The target is a FeoA-like domain protein from Synechococcales, belonging to a family associated with ferrous iron transport.

Target sequence: MQAALNQDMNLAEAPLDQPLELLSLPSRPSLESRLRAMGVKPGCHLVVMRRGRPGGILHLRMGLLDFMLRRADAAQMEALPLSQNRVEALPDT

Starting binder: EDIKKKVVEALRNKGFNELDEKNVYILEPYPIDKNRFIFEFASSKKGKYYILIRRDEGGKYEVIQAIKDGGDEEEEEQ

Folding the sequences together gives this model.
């Protein structure tokens, strides 16, 4: 076993309720543009709130924004665990 | 409460005019908070969708996000 939480992972496999730093966006241009317009881009911090069945959706939260992504699209989005308690820097809900 | 009727009405207002209330299968709607829910519905004419819906203070429902199940067609109609 190793500290797998320090390696990048895709959002479709990320554990729930874990703060993540996003590293990449999906390759589809229209989806990428919509995500960027929402502020979802490399460097942003988000949490997977719930995951649906395989082939379904993820519920994601970035700050006060909640939205859905297909699990297939989330699989193209790499992220790193932020871990640790740096809650003083997090916005209030 | 009468969430199914209100949800179908909100879907119809959003352009899902051919929905049949018998074809709205709510697969365990789960709340995001007290006013917002995610669920799945199926339509024989449009296929399956994942819906994020919001209930306003008047009890009216509005579809916030609709994601079509089945892959590469993201609302390309119209």
């Amino acid at each position: 076993m190793q500290a797998a939480l320090n390696q990048d992972m895709n959002l479709a496999e990320a554990p729930l309720d874990q703060p993540l730093e996003l590293l990449s966006l999906p390759s589809r241009p229209s989806l990428e543009s919509r995500l960027r317009a929402m502020g979802v881009k490399p460097g942003c911090h988000l949490v997977v709130m719930r995951r649906g069945r395989p082939g379904g959706i993820l519920h994601l939260r970035m700050g006060l924004l909640d939205f859905m992504l297909r699990r297939a699209d989330a699989a193209q989005m790499e992220a790193l665990p932020l871990s640790q308690n740096r809650v003083e820097a997090l916005p209030d809900t | 409460e009468d969430i199914k009727k209100k949800v179908v009405e909100a879907l119809r207002n959003k352009g899902f005019n051919e929905l049949d209330e018998k074809n709205v299968y709510i697969l365990e709607p789960y709340p995001i908070d007290k006013n917002r829910f995610i669920f799945e519905f199926a339509s024989s004419k449009k296929g399956k969708y994942y819906i994020l819906i919001r209930r306003d203070e008047g009890g009216k429902y509005e579809v916030i996000q609709a994601i079509k199940d089945g892959g590469d067609e993201e609302e390309e109609e119209q």

The target's site centres on strands bearing Ile57, His59, Phe67 and Met68, with Arg50, Arg53, Arg61, Asp66 and Arg70 supplying charge and a helix alongside. The binder, a 78-residue miniprotein, faces it mainly with its own strands. All structures and binding outcomes here come from prediction, and none has been measured. Each step modifies the best design so far.

## Step 1: Positions 2 and 69

With Asp2Ile and Asp69Glu, predicted affinity increases. The binder's loop residue Asp69 only grazes the target, whereas glutamate, one carbon longer, forms a salt bridge with the target's Arg53. That reach is the likely benefit, since helix position 2 makes no steady contact. Both substitutions are kept.

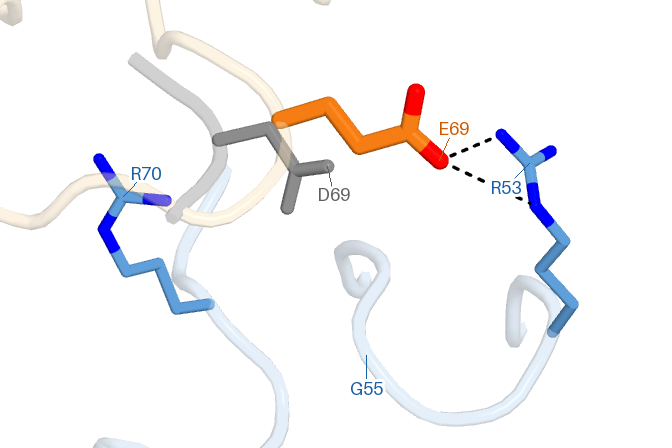
Asp69Glu near the target's Arg53, Gly55 and Arg70, with the old side chain gray, the new one orange and target residues blue. Each close-up shows one of several predicted models, with close polar atoms joined by dashes; a bond that most other predictions lack is treated as absent in the text.

## Step 2: Positions 30 and 40

Tyr30Leu with Glu40Met is predicted to impair binding. Leucine still rests against the target's Arg50, but neutral methionine cannot maintain strand residue Glu40's salt bridge to the target's Arg53. The binder shifts, and its Ile32 loses contact. The pair is dropped.

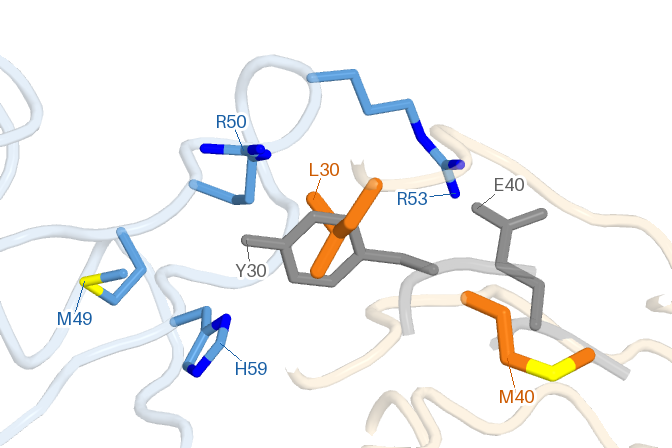
Tyr30Leu and Glu40Met by the target's Arg50, Arg53 and His59.

## Step 3: Positions 30 and 72

Tyr30Gln and Asp72Ile are predicted to be harmless, but bring no gain and are not kept. Glutamine lies against the target's Arg50 and adds a hydrogen bond, so an aromatic ring seems dispensable here. Loop position 72 only brushes the target's Arg70 either way.

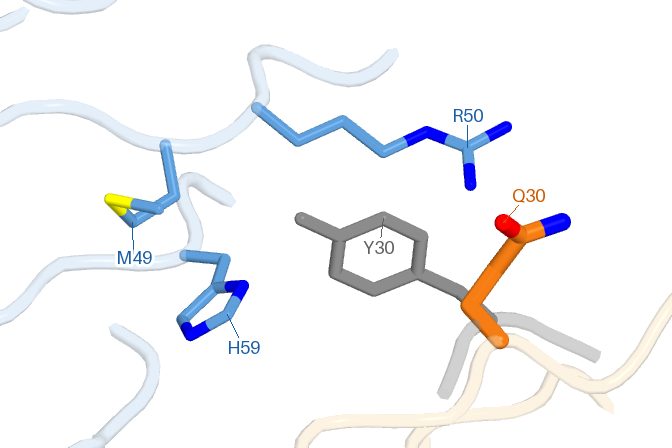
Tyr30Gln beside the target's Met49, Arg50 and His59.

## Step 4: Positions 36, 40 and 71

The variant carrying Arg36Lys, Glu40Tyr and Gly71Thr is inferior by the score and is set aside. Lysine preserves the salt bridge to the target's Asp66, and threonine's backbone hydrogen-bonds to its Arg70. Tyrosine, however, trades the Arg53 bridge for packing on the target's Arg50 and Ile57, possibly a poor exchange.

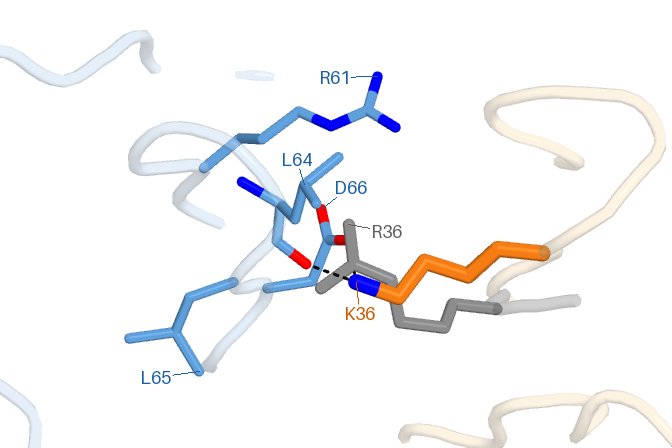
Arg36Lys near the target's Arg61, Leu64 and Asp66, with the old binder laid onto the new pose.

## Step 5: Positions 40, 52, 65 and 77

Glu40Arg, Leu52Ala, Gln65Val and Glu77Lys make the design far less likely to bind, by the model, and are rejected. No reliable pose emerges, leaving only the old contacts as clues. The charge reversals put positive side chains where glutamates paired with the target's Arg53 and Arg34, while valine lacks the amide with which strand residue Gln65 can hydrogen-bond to the target's Met68 backbone.

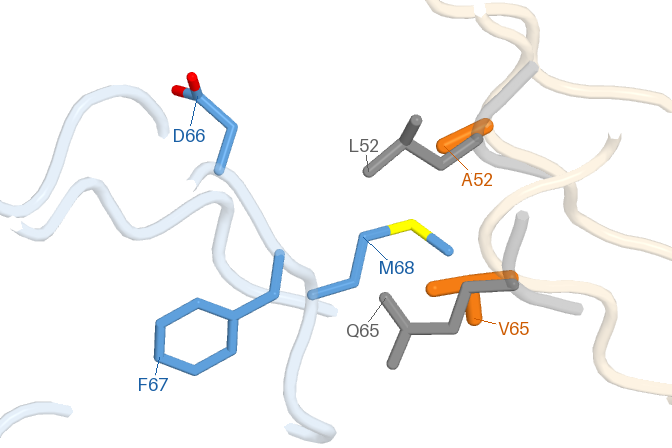
Gln65Val and Leu52Ala by the target's Asp66, Phe67 and Met68, laid onto the earlier pose.

## Step 6: Positions 50, 57 and 76

Tyr50Asn, Glu57Lys and Glu76Asn are predicted to improve binding, and all carry forward. The smaller asparagine at strand position 50 gives up a hydrogen bond to the target's Arg53 but still touches its Ile57 and Met68. The binder's Leu52 and Gln65 gain packing on Met68 and Phe67 respectively, perhaps because the sheet settles closer. Asn76 adds a hydrogen bond to the target's Ser30, while Lys57 makes no steady contact.

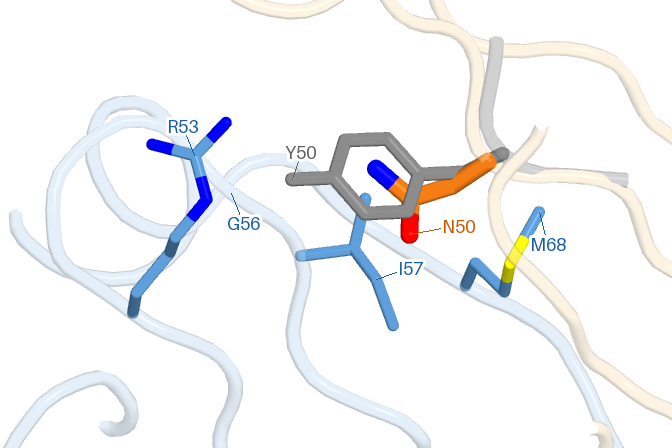
Tyr50Asn among the target's Arg53, Gly56, Ile57 and Met68.

## Step 7: Positions 32, 38, 69 and 74

After Ile32Asp, Ile38Ser, Glu69Lys and Glu74Met, predicted affinity decreases sharply, and the set is discarded. The model cannot place this binder with confidence. Both isoleucines covered the target's His59, and Ile38 also its Met68, a job ill suited to small polar residues. Lysine at 69 would also face the like-charged Arg53 of the target.

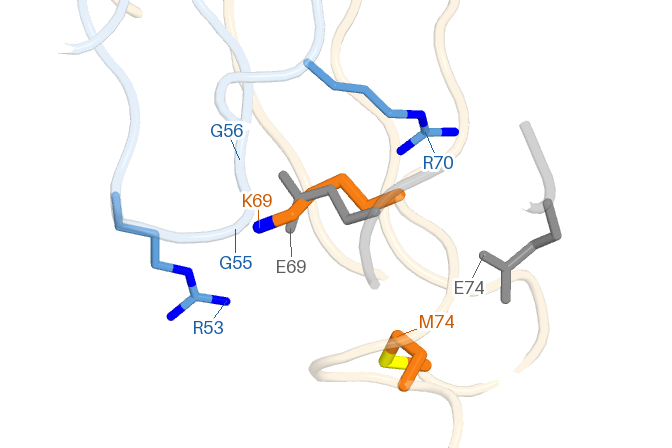
Glu69Lys and Glu74Met near the target's Arg53, Gly56 and Arg70.

## Step 8: Positions 32, 40, 65 and 72

Ile32His, Glu40Trp, Gln65Ile and Asp72Tyr together are predicted to be very harmful and go no further. The pose is uncertain. Tryptophan cannot form a salt bridge with the target's Arg53, nor can isoleucine's side chain hydrogen-bond to its Met68 backbone, but the blame cannot be divided.

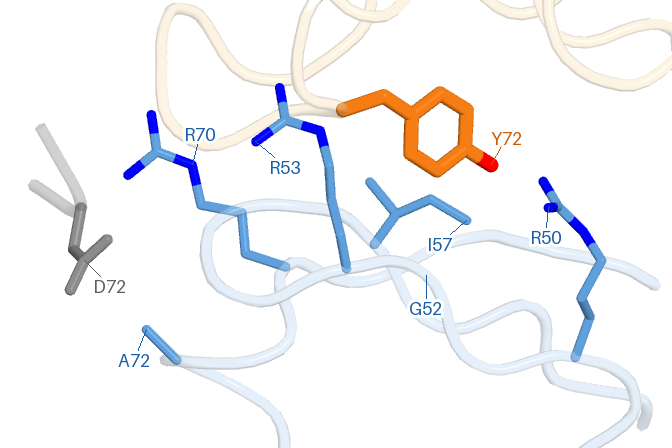
Asp72Tyr near the target's Arg53, Ile57 and Arg70, laid onto the earlier pose.

## Step 9: Positions 36 and 71

Arg36Lys and Gly71Thr, now without other substitutions, are inferior by the score and are not adopted. Lysine keeps the bridge to the target's Asp66, with less packing, and avoids its like-charged Arg61. Threonine keeps the backbone bond to the target's Arg70. These contacts explain little, though the loop may prefer glycine's flexibility.

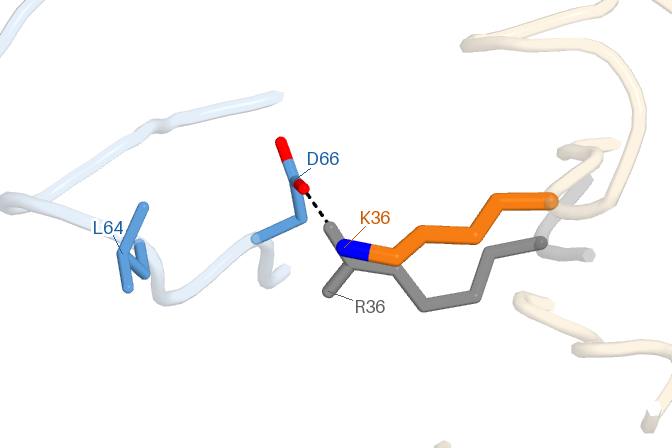
Arg36Lys beside the target's Leu64 and Asp66.

## Step 10: Positions 51, 65, 69 and 76

Predicted affinity falls steeply with Ile51Tyr, Gln65Met, Glu69Arg and Asn76Thr, so none is retained. No dependable complex is modelled. Methionine resembles glutamine in size but lacks its amide for bonding to the target's Met68 backbone, and arginine at 69 would turn attraction to the target's Arg53 into repulsion.

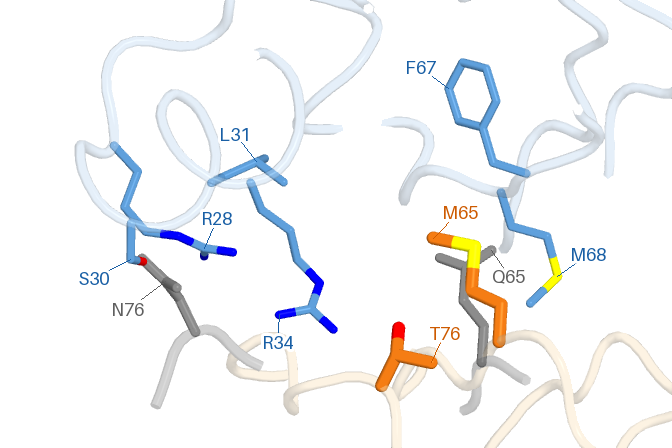
Gln65Met and Asn76Thr by the target's Ser30, Arg34, Phe67 and Met68.

## Step 11: Positions 36, 51 and 52

Arg36Ser, Ile51Leu and Leu52Ile are predicted to impair binding severely and are dropped. Short, neutral serine loses the salt bridge to the target's Asp66, a plausible cause. Ile52 does contact the target's Phe67 and Met68, but the binder's Gln65 leaves Phe67 and its Ile32 leaves the target's His59, so the seemingly mild swaps may also matter.

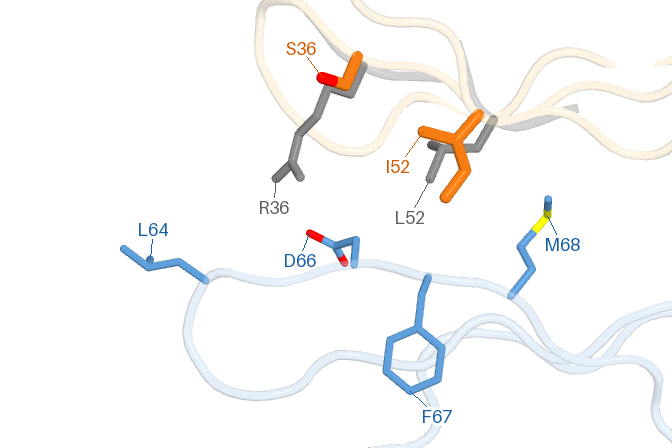
Leu52Ile and Arg36Ser near the target's Asp66, Phe67 and Met68.

## Step 12: Positions 50, 51, 72 and 78

The combination of Asn50Ile, Ile51Phe, Asp72Gln and Gln78Asp is far inferior by the score and is abandoned. Ile50 touches the target's Ile57 and Met68 as asparagine did, and Phe51 stays marginal. The only contact lost is between the binder's Gln65 and the target's Phe67, which hardly explains so large a drop.

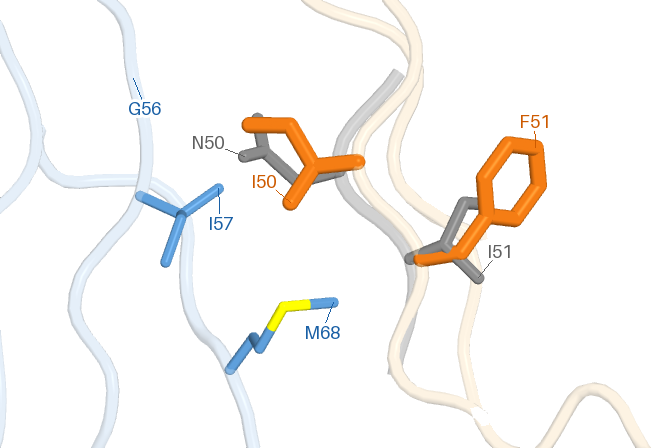
Asn50Ile and Ile51Phe by the target's Gly56, Ile57 and Met68.

## Step 13: Positions 24, 35, 36 and 75

With Val24Ser, Asn35Asp, Arg36Lys and Glu75Tyr, the design is more likely to bind, by the model, and becomes the best so far. Of these residues only Lys36 steadily contacts the target, bridging to Asp66 without approaching Arg61. The binder's Glu74 also gains a salt bridge to the target's Arg70. Lysine's acceptability here casts suspicion on Gly71Thr in step 9, although its new companions could be compensating.

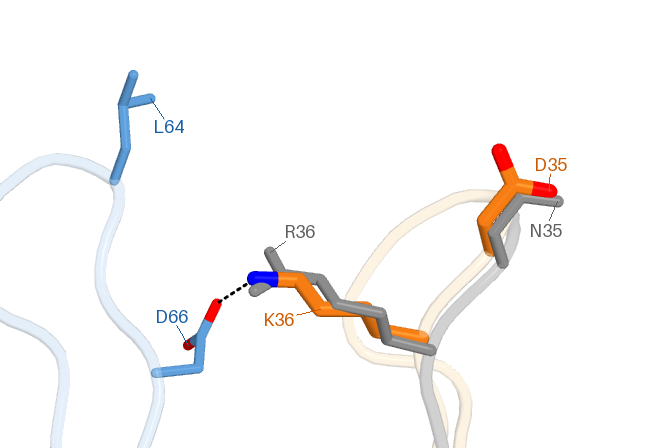
Arg36Lys and Asn35Asp near the target's Leu64 and Asp66.

## Step 14: Positions 36, 40 and 65

Lys36Arg, Glu40Met and Gln65His bring a large decrease in predicted affinity and are rejected. Histidine preserves glutamine's contacts with the target's Phe67 and Met68. The pose nevertheless shifts, as it did when Glu40Met appeared in step 2, and the salt bridges to the target's Arg53 from position 40 and Asp66 from position 36 disappear.

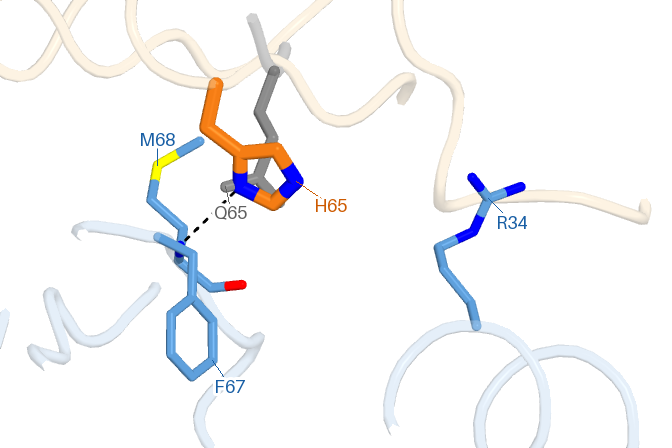
Gln65His beside the target's Arg34, Phe67 and Met68.

## Step 15: Positions 10, 40, 69 and 71

Ala10Leu, Glu40Phe, Glu69Asp and Gly71Asp are predicted to do great harm and are not kept. The model finds no convincing placement. Both glutamates pairing with the target's Arg53 are gone, one replaced by an uncharged ring and the other by the shorter acid that lacked this bridge at the start.

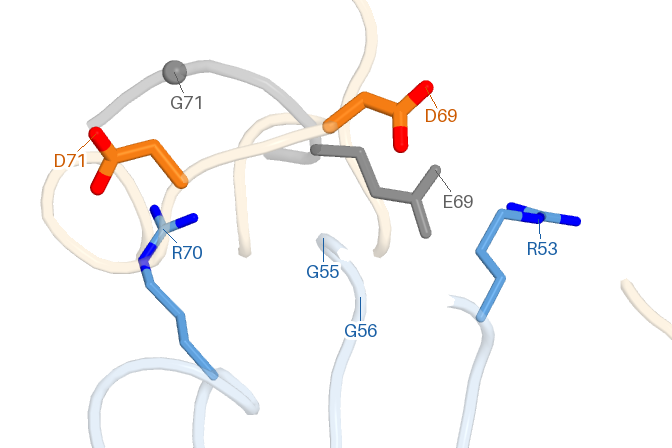
Glu69Asp and Gly71Asp near the target's Arg53 and Arg70, laid onto the earlier pose.

## Step 16: Positions 65, 67, 72 and 78

Gln65Ile, Ile67Tyr, Asp72Tyr and Gln78Met leave the design much less likely to bind, by the model, and are discarded. With the pose unresolved, causes are tentative. The binder's Ile67 nestled against the target's Ile57, Met68 and Arg70, where tyrosine may be too bulky, and position 65 again loses its hydrogen-bonding side chain.

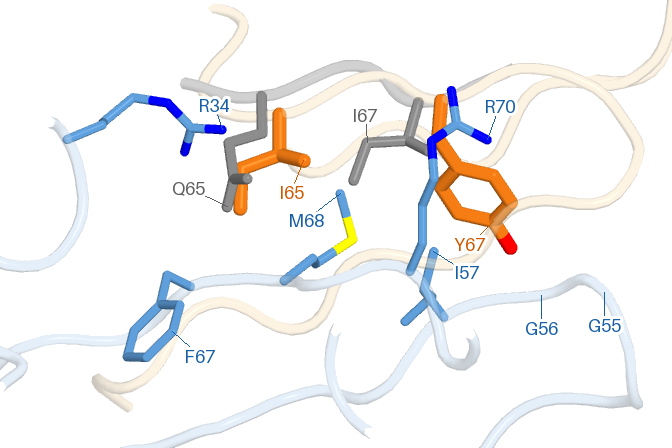
Ile67Tyr and Gln65Ile by the target's Ile57, Phe67, Met68 and Arg70, laid onto the earlier pose.

## Step 17: Positions 1, 12, 29 and 58

Glu1Met, Arg12Lys, Pro29Glu and Gly58Lys give a design superior by the score, and all are kept. None steadily touches the target, yet the binder's Lys48, Leu52 and Glu69 gain packing on the target's Arg53, Phe67 and Gly56 respectively. The effect is presumably indirect, perhaps through the binder's fold.

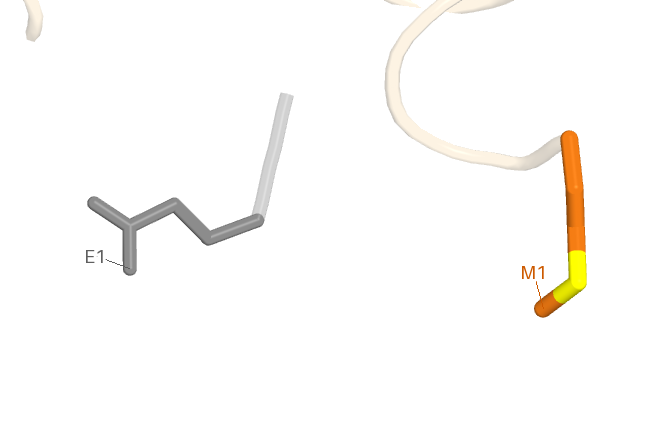
Glu1Met, with the old binder laid onto the new pose and no target residue close enough to draw.

## Step 18: Positions 30, 52, 71 and 78

Tyr30Val, Leu52Val, Gly71Asp and Gln78Met are predicted to impair binding greatly and are set aside. No trustworthy pose results. The shorter valines may fail to reach the target's Arg50 from position 30, or its Phe67 and Met68 from position 52, and the loop again loses its glycine.

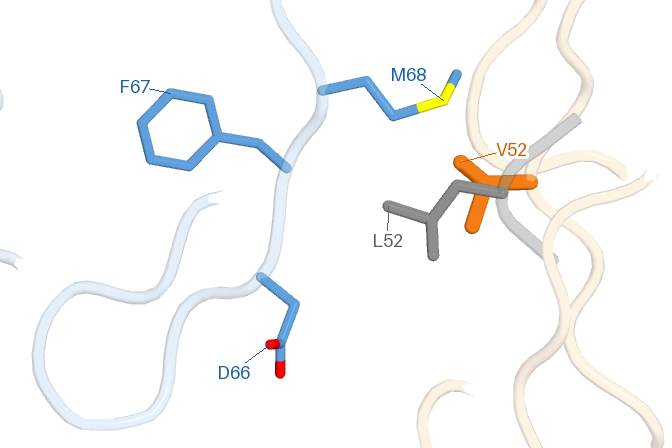
Leu52Val facing the target's Asp66, Phe67 and Met68.

## Step 19: Positions 36, 40, 67 and 69

With Lys36Arg, Glu40Arg, Ile67Ser and Glu69Leu, predicted affinity decreases markedly, and the set is rejected. Arg36 holds the bridge to the target's Asp66, but its Arg53 loses both glutamate partners and now faces the binder's Arg40. Serine hydrogen-bonds to the target's Arg70 while surrendering the packing on its Ile57 and Met68.

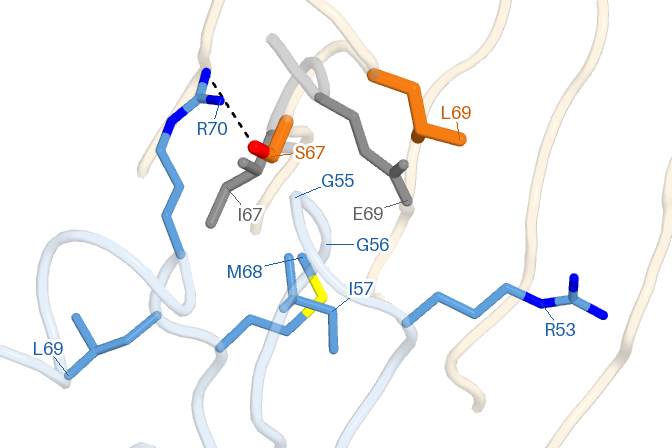
Ile67Ser and Glu69Leu near the target's Arg53, Ile57, Met68 and Arg70.

## What this target wants

The best design overall comes from step 17 and includes the substitutions of steps 1, 6 and 13. It is far superior to the start by the score, with a confidently predicted interface.

Final binder: MIIKKKVVEALKNKGFNELDEKNSYILEEYPIDKDKFIFEFASSKKGKYNILIRRDKKGKYEVIQAIKEGGDEEYNEQ

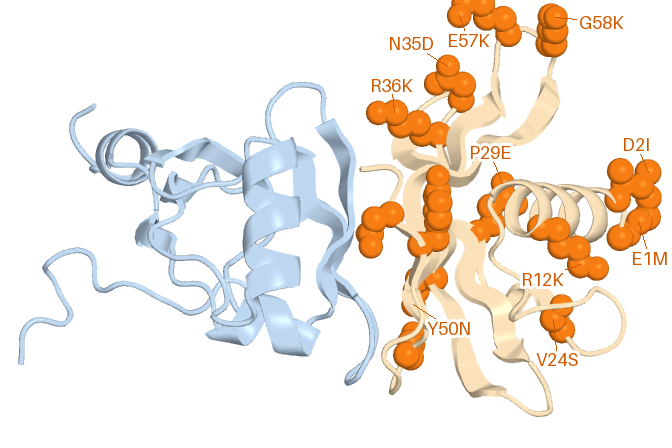
The final complex, with the target pale blue, the binder pale orange and side chains that differ from the start as orange spheres.

Because substitutions came in groups, the lessons for single positions are inferences. Most consistently, the predictions favor acids facing the target's arginines: Glu40 and Glu69 at Arg53, supported by Glu74 at Arg34 and Arg70. Every variant replacing Glu40 or Glu69 is predicted to bind less well. Opposite the target's Asp66, they favor a long positive side chain at binder position 36, lysine in the best design.

Over the target's Ile57, His59, Phe67 and Met68, the predictions favor the binder's aliphatic Ile32, Ile38, Leu52 and Ile67, with compact Asn50 and with Gln65 hydrogen-bonding to the Met68 backbone. They also favor retaining Gly71 in the loop whose backbone holds the target's Arg70, and Ile51 despite its slight contact. Binder position 30, against the target's Arg50, accepts tyrosine or glutamine.

The changes to avoid, by these predictions, are neutralizing or reversing the charges facing the target's Arg53, shrinking or enlarging the binder's central aliphatic residues, and trading Gln65 for a purely hydrophobic side chain.